Student: A methionine on a loop of the target, a DUF6876 family protein from Pseudoroseomonas vastitatis, offers a flexible, greasy side chain to a 92-residue minibinder.

The target is: MTRIDRLILHPPDVSSPKGRKEEAALMDAATLSTNLAHFTGSESIYRHWMSKSAFMTEGCMYLAENGNCLWLFDIIVSHQSNPRVRREPFQAWKLVVNEDRSAVVSVTDGNRKKPILEQLVPFTDFMLKEITIWMEGSPGQMVMMLKTER

The starting binder is: MKESIKEELLEIIDIYKEDLEEVAKEDKSDENIPNLPEIIKIVEELREKVEKLKDDNDEEVKKLLKRYQQSYPGMGHYFQGFLASLIEFLKN

This is the structural model for those sequences.
């Protein structure tokens, strides 16, 4: 486990499920995908702003900021009080964006394809068709990471 | 049915509320969660309503949770995830 560096993420905008569109550069899908592949491990982890026991790798921090998808990590953390999720020491979270711009966030235990739960997201402008976030650890320290960082 | 479903739901709600209250202690500005005081109040109201229901009335609990989802559709992903978690807990 890497050394913990403590930084509370500043959320971009929580007044709407979609978030407010900003003038800041939103990275295109090809560039984001290329850049994500560079995260092959993480020396630091950063605490999620809604939980003392949920952490994000450098790759997840990058994705959240440059993909404008902090809301995805909020969803993942919001389900950790559910015992059917919390009891799994490994969780594979997946976001799939549909053609109509709706999306589904789901979680599995990494072994079975049947999800433990699913949550509908009515609309997202997330630029990738799908992304997987692995979450692994113990109840006091669960770390969200890109698949390439495990 | 194991321990009362009601008791388990109240425990999940209490965990969620504790997390919100811890964030409220750390946050000295509204920009972190601009609706945080309102969310805490809504969670407290939900807890009171669940507490008043009969111990083995899963259908009334499901109706209550769905009303909350419909009443607060724009209250952010963290809160909607919480409600979805409670509903998923009741699915069997």
């Amino acid at each position: 486990m890497t050394r913990i560096d403590r930084l509370i993420l500043h959320p971009p905008d929580v007044s709407s499920p979609k978030g407010r569109k900003e003038e800041a550069a939103l990275m295109d899908a090809a560039t984001l995908s290329t850049n994500l592949a560079h995260f092959t491990g993480s020396e630091s982890i950063y605490r999620h702003w809604m939980s003392k026991s949920a952490f994000m790798t450098e790759g997840c921090m990058y994705l959240a900021e440059n993909g404008n998808c902090l809301w995805l990590f909020d969803i993942i953390v919001s389900h950790q009080s559910n015992p059917r999720v919390r009891r799994e020491p490994f969780q594979a979270w997946k976001l799939v964006v549909n053609e109509d711009r709706s999306a589904v966030v789901s979680v599995t235990d990494g072994n079975r394809k049947k999800p433990i739960l699913e949550q509908l997201v009515p609309f997202t402008d997330f630029m990738l068709k799908e992304i997987t976030i692995w979450m692994e650890g113990s109840p006091g320290q669960m770390v969200m990471m890109l698949k390439t960082e495990r | 049915m194991k321990e009362s479903i009601k008791e388990e739901l109240l425990e999940i709600i209490d965990i969620y509320k504790e997390d919100l209250e811890e964030v409220a202690k750390e946050d000295k500005s509204d920009e972190n969660i601009p609706n945080l005081p309102e969310i805490i109040k809504i969670v407290e109201e939900l807890r009171e309503k669940v507490e008043k229901l009969k111990d083995d009335n899963d259908e009334e609990v499901k109706k209550l949770l769905k009303r909350y989802q419909q009443s607060y559709p724009g209250m952010g992903h963290y809160f909607q995830g919480f409600l979805a978690s409670l509903i998923e807990f009741l699915k069997n």

How does the binder meet that methionine?

Tutor: Binder Leu20, Val23 and Tyr78 all rest against it, at position 50 of the target. Every structure and outcome here is computed, not measured. Each trial edits the best binder so far, called the template, and is compared with it.

Student: Trial 1 makes E22L and E26Y. Binder Glu22 and Glu26 form salt bridges with target Lys52 and Arg47, respectively.

Tutor: The modelled interaction gets weaker, with no reliable pose. Neither replacement is charged, so losing those bridges is a plausible cause.

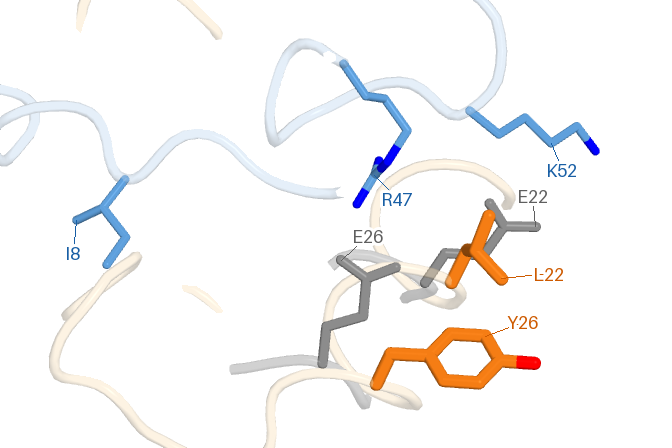
E22L and E26Y near target Arg47 and Lys52, with old side chains gray, new ones orange and target residues blue. Throughout, dashed lines are the polar contacts of just the one model drawn; the text goes by what most predictions agree on, which may be fewer bonds.

Student: Trial 2 makes Y16F and L20H. Binder Tyr16 has no consistent contact, while Leu20 lies against target Met50.

Tutor: The pair is predicted to be beneficial and becomes the template. Binder His20 touches target Met50 and Ser51 and hydrogen-bonds to the Met50 backbone, which a leucine side chain cannot do. Binder Phe16 grazes target Ser81. The pose shifts, letting binder Asp19 bond to target Ser51. The added polar bonds may help, though neither edit is tested alone.

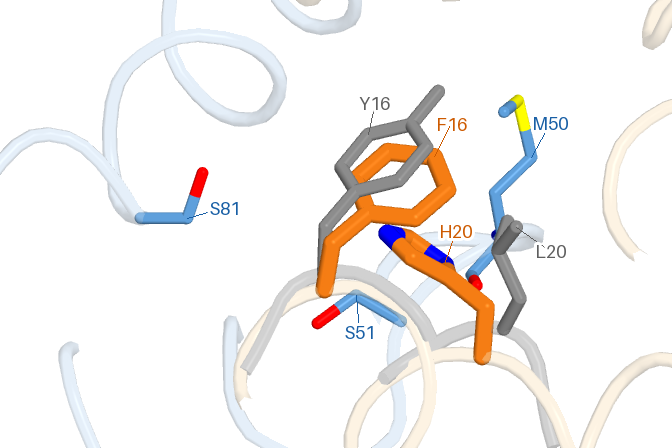
Y16F and L20H with target Met50, Ser51 and Ser81.

Student: Trial 3 tries H77I and Q80L. Binder His77 leans on target Trp71, and Gln80 has no stable partner.

Tutor: They are predicted to be neutral, so the template stays. Binder Ile77 reaches target Trp71 and Ile75, while Leu80 finds nothing. The shifted pose costs binder Glu22 its salt bridge, perhaps offsetting the added packing.

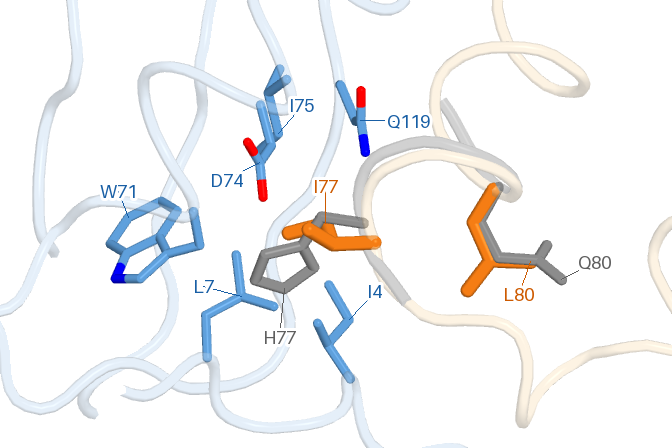
H77I and Q80L near target Trp71, Asp74 and Ile75.

Student: Trial 4 is E18W, where binder Glu18 just brushes target Lys52.

Tutor: The modelled interaction gets much weaker, and no dependable pose emerges. So light a contact hardly explains that, though a bulky indole may suit the lysine's surroundings less than a carboxylate does.

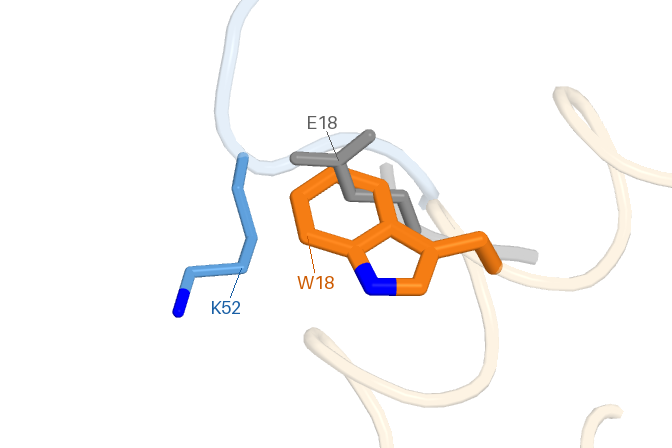
E18W beside target Lys52.

Student: Trial 5 brings D30P and E88K. Binder Asp30 has no lasting contact, and Glu88 skims target Arg84.

Tutor: The modelled interaction is essentially unchanged, and neither edit is kept. Binder Pro30 grazes target Trp49, and Lys88 still skims target Arg84. Both positions seem peripheral.

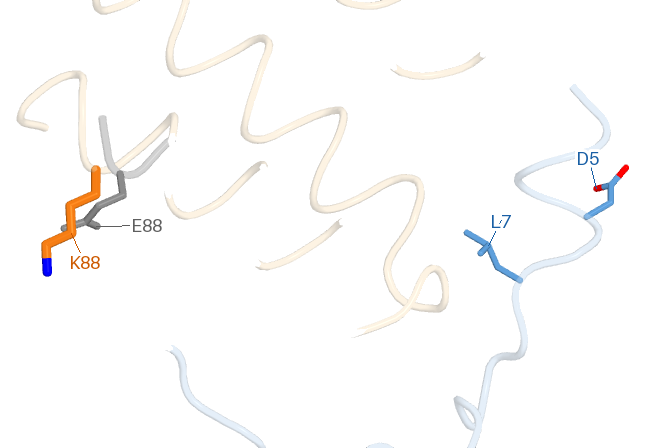
E88K with target Asp5 and Leu7.

Student: What about I12L and F16L in trial 6? Binder Ile12 sits against target Ser81 and Pro83, and Phe16 lightly touches that serine.

Tutor: These are predicted to be strongly deleterious, leaving the pose uncertain. Both positions remain hydrophobic, so shape probably matters, whether at the interface or within the binder's fold.

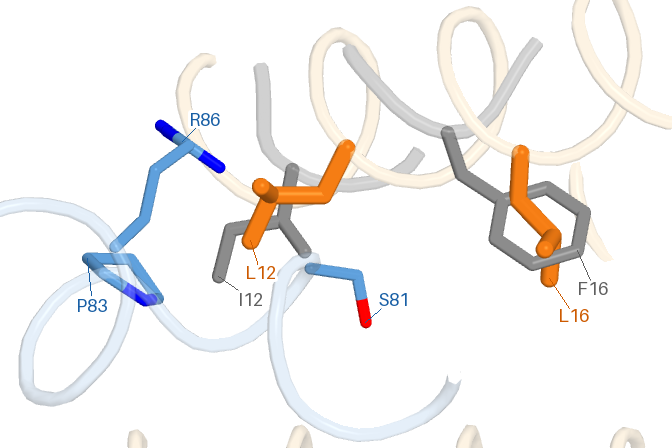
I12L and F16L near target Ser81, Pro83 and Arg86.

Student: Trial 7 pairs I33L with F89V. Binder Ile33 contacts target Trp49 and Met50. Binder Phe89 covers target Pro83 and Arg84, with a backbone hydrogen bond to the arginine.

Tutor: The predicted effect is neutral, and the template stands. Binder Leu33 keeps only target Trp49, and Val89 scarcely reaches target Arg84. Binder Leu36 now meets target Met50, which may compensate.

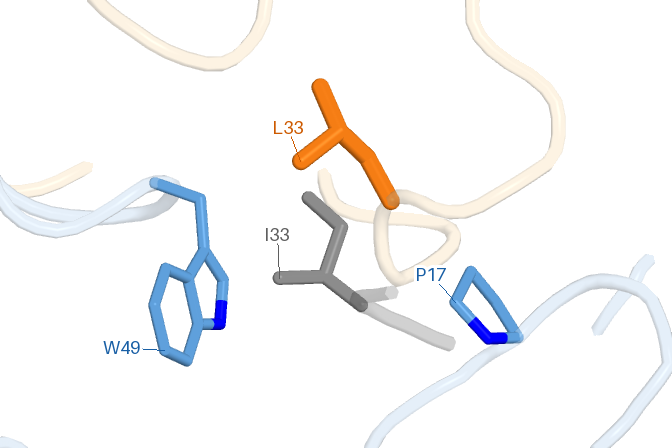
I33L with target Pro17 and Trp49.

Student: Trial 8 makes V23I and E88F. Binder Val23 nestles among target Arg47, Met50, Ser51 and Lys52, while Glu88 skims target Arg84.

Tutor: Here the modelled interaction gets weaker, without a trustworthy pose. Isoleucine's extra carbon might crowd the loop, but E88F could also be responsible.

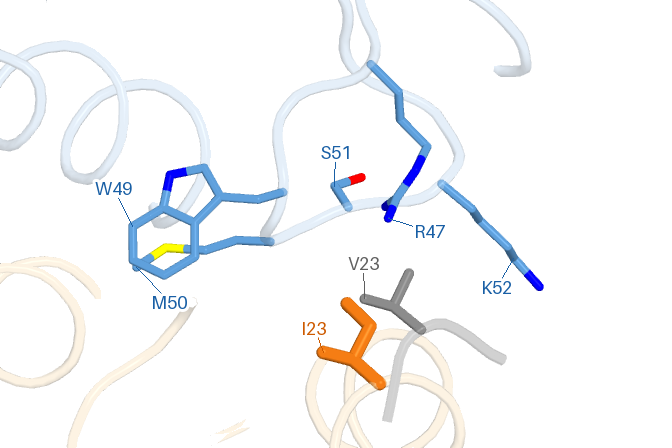
V23I among target Arg47, Met50, Ser51 and Lys52.

Student: Trial 9 is I15L with D19E. Binder Ile15 touches target Ser81 and Arg86. Binder Asp19 hydrogen-bonds to target Ser51 and Ser53, and backbone to backbone with target Lys52.

Tutor: The prediction is strongly deleterious, with no settled pose. Glutamate keeps the charge but reaches farther, which could spoil those bonds. Leucine's different branching may contribute too.

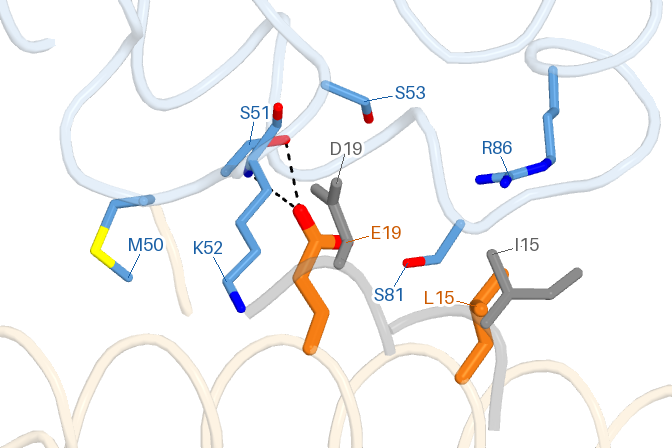
I15L and D19E near target Ser51, Lys52, Ser53, Ser81 and Arg86.

Student: Trial 10 tries P73L and S85N. Binder Pro73 makes no regular contact, and Ser85 touches and hydrogen-bonds to target His79.

Tutor: The modelled interaction becomes far weaker, and the binder cannot be placed reliably. Asparagine may bond poorly here, or losing proline may loosen the binder's loop.

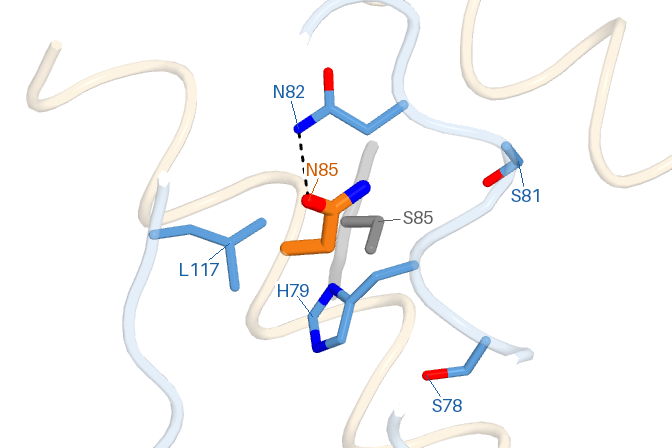
S85N near target His79 and Asn82.

Student: Trial 11 makes E60D and S85D. Binder Glu60 has no steady partner, and Ser85 still bonds to target His79.

Tutor: The modelled interaction gets stronger, and both edits enter the template. Binder Asp85 packs against and hydrogen-bonds to target His79 and Asn82. Its carboxylate, unlike asparagine's amide, offers charged acceptors on both arms, which may suit these donors. Binder Asp60 makes no steady contact, so S85D is the likelier contributor, though it is not isolated.

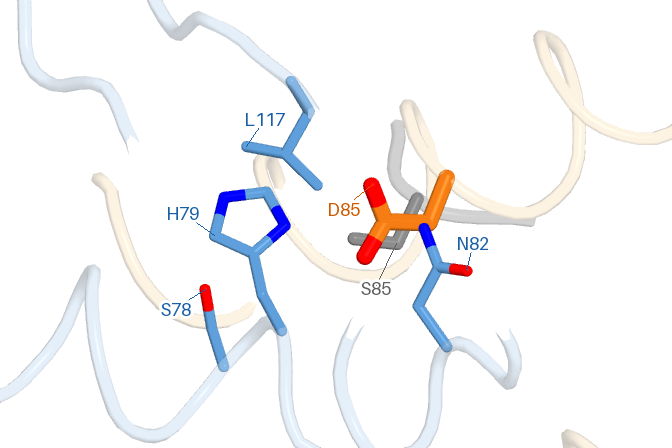
S85D with target His79 and Asn82.

Student: Trial 12 combines E22R and D85Y. Binder Glu22 now lacks a regular contact, while Asp85 holds target His79 and Asn82.

Tutor: This is predicted to be highly deleterious, and no convincing pose remains. Tyrosine may be too large for that polar spot, and arginine could repel target Lys52.

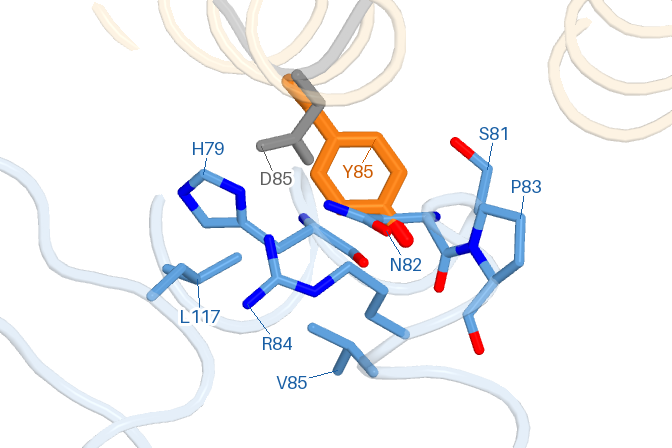
D85Y near target His79, Asn82 and Pro83.

Student: Trial 13 makes H77I and D85S. Binder His77 now touches target Trp71, Ile75 and Val121, and Asp85 has the same partners as before.

Tutor: The modelled interaction gets weaker. Binder Ile77 loses target Val121, while Ser85 keeps the hydrogen bonds but loses the packing. Since H77I was part of a neutral pair earlier, removing aspartate is the more probable cause.

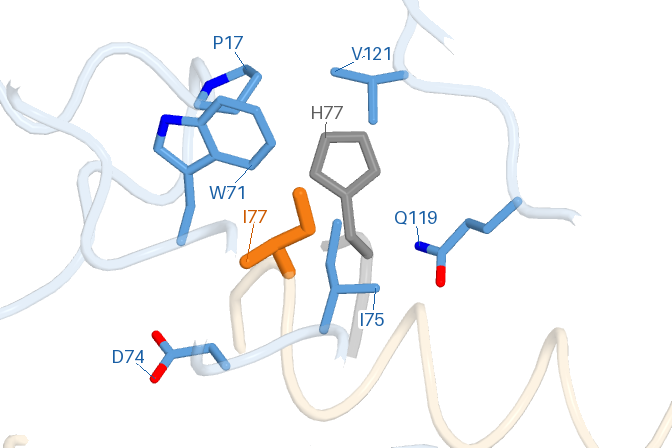
H77I near target Trp71, Ile75 and Val121.

Student: Trial 14 is V23L alone. Binder Val23 still lies among target Arg47, Met50, Ser51 and Lys52.

Tutor: By itself, it is predicted to be strongly deleterious. Binder Leu23 loses target Arg47, and the pose moves, breaking binder Asp19's bonds to target Ser51 and Lys52. A larger residue seems to displace helix 1 along the loop, which would fit the V23I result too.

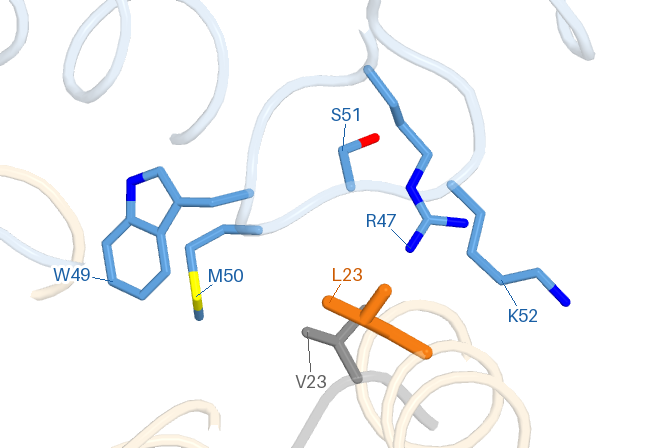
V23L among target Arg47, Met50, Ser51 and Lys52.

Student: Trial 15 brings I33F and F82L. Binder Ile33 rests on target Trp49 and Met50, and Phe82 grazes target Ser78 and Ser81.

Tutor: The modelled interaction weakens sharply. Binder Phe33 keeps only the tryptophan, Leu82 grazes the same serines, and binder Tyr78 slips off target Val77. I33L also lost the methionine in a neutral trial, so these contacts leave the size of the drop unexplained.

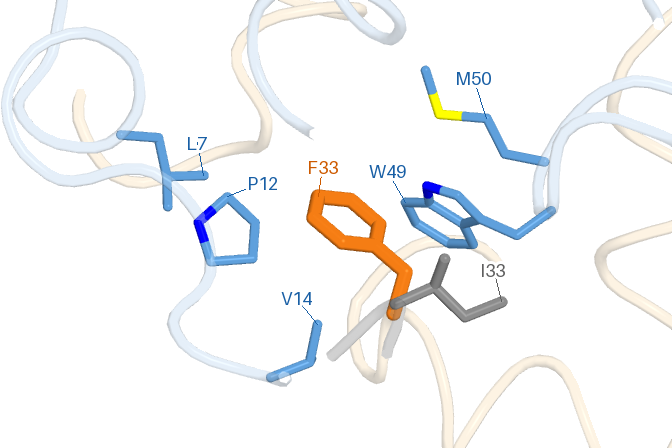
I33F near target Trp49 and Met50.

Student: Trial 16 is Y78I. Binder Tyr78 presses against target Met50, Asp74, Val77 and Ser78.

Tutor: It is predicted to be strongly beneficial and joins the template. Binder Ile78 keeps all those partners except the serine, and the shifted pose brings binder His77 onto target Asp74. A compact aliphatic side chain may fit between the methionine and valine better than a ring, although the contacts alone do not explain so large a gain.

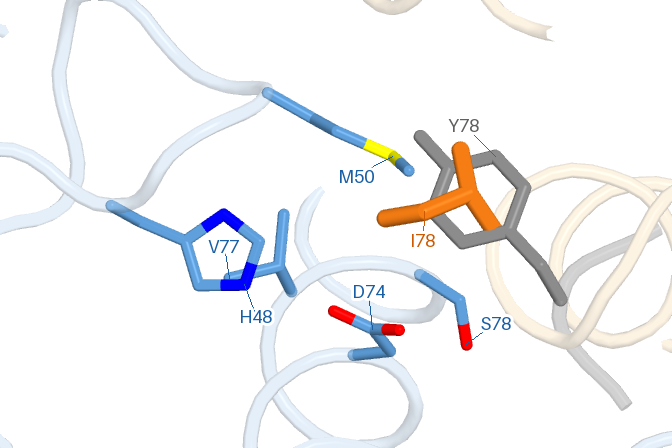
Y78I with target Met50, Asp74, Val77 and Ser78.

Student: Trial 17 is H20W. Binder His20 bonds to the backbone of target Met50 and touches target Ser51.

Tutor: The modelled interaction gets much weaker, with the pose unresolved. Tryptophan also has a ring NH, but its bulk probably prevents the same bonding geometry.

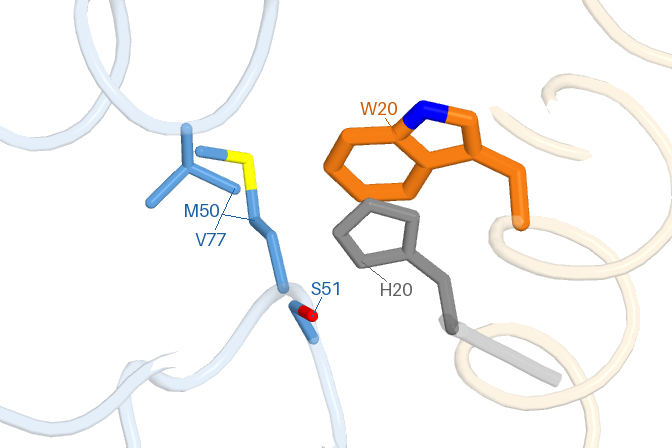
H20W near target Met50, Ser51 and Val77.

Student: Which design comes out best overall?

Tutor: The template from trial 16, carrying Y16F, L20H, E60D, Y78I and S85D. Its interface is confidently modelled, and its predicted interaction is far stronger than the starting binder's.

Its sequence is: MKESIKEELLEIIDIFKEDHEEVAKEDKSDENIPNLPEIIKIVEELREKVEKLKDDNDEDVKKLLKRYQQSYPGMGHIFQGFLADLIEFLKN

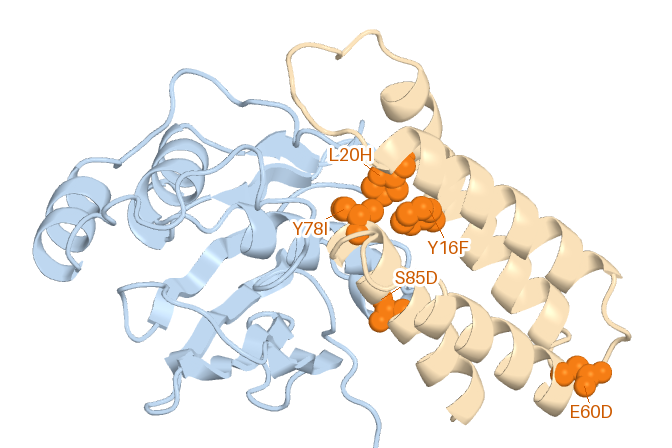
The final complex, with the target pale blue, the binder pale orange and side chains that differ from the start as orange spheres.

Student: So what does this target want from a binder?

Tutor: The predictions favor modest hydrophobic side chains around target Met50: binder Val23 and Ile78, supported by Ile33 and Leu36. Along that loop they favor well-placed polar groups, with binder His20 at the Met50 backbone, Asp19 at target Ser51 and Ser53, and Glu26 opposite target Arg47.

Elsewhere, they favor binder Asp85 against target His79 and Asn82, Ile12 and Ile15 around target Ser81, and histidine or possibly isoleucine at binder position 77 against target Trp71.

They argue against tryptophan at binder positions 18 and 20 and against enlarging Val23. Paired edits also suggest avoiding a longer acid at 19 or a bulky ring at 85. Near the methionine loop, even a conservative swap can greatly weaken predicted binding.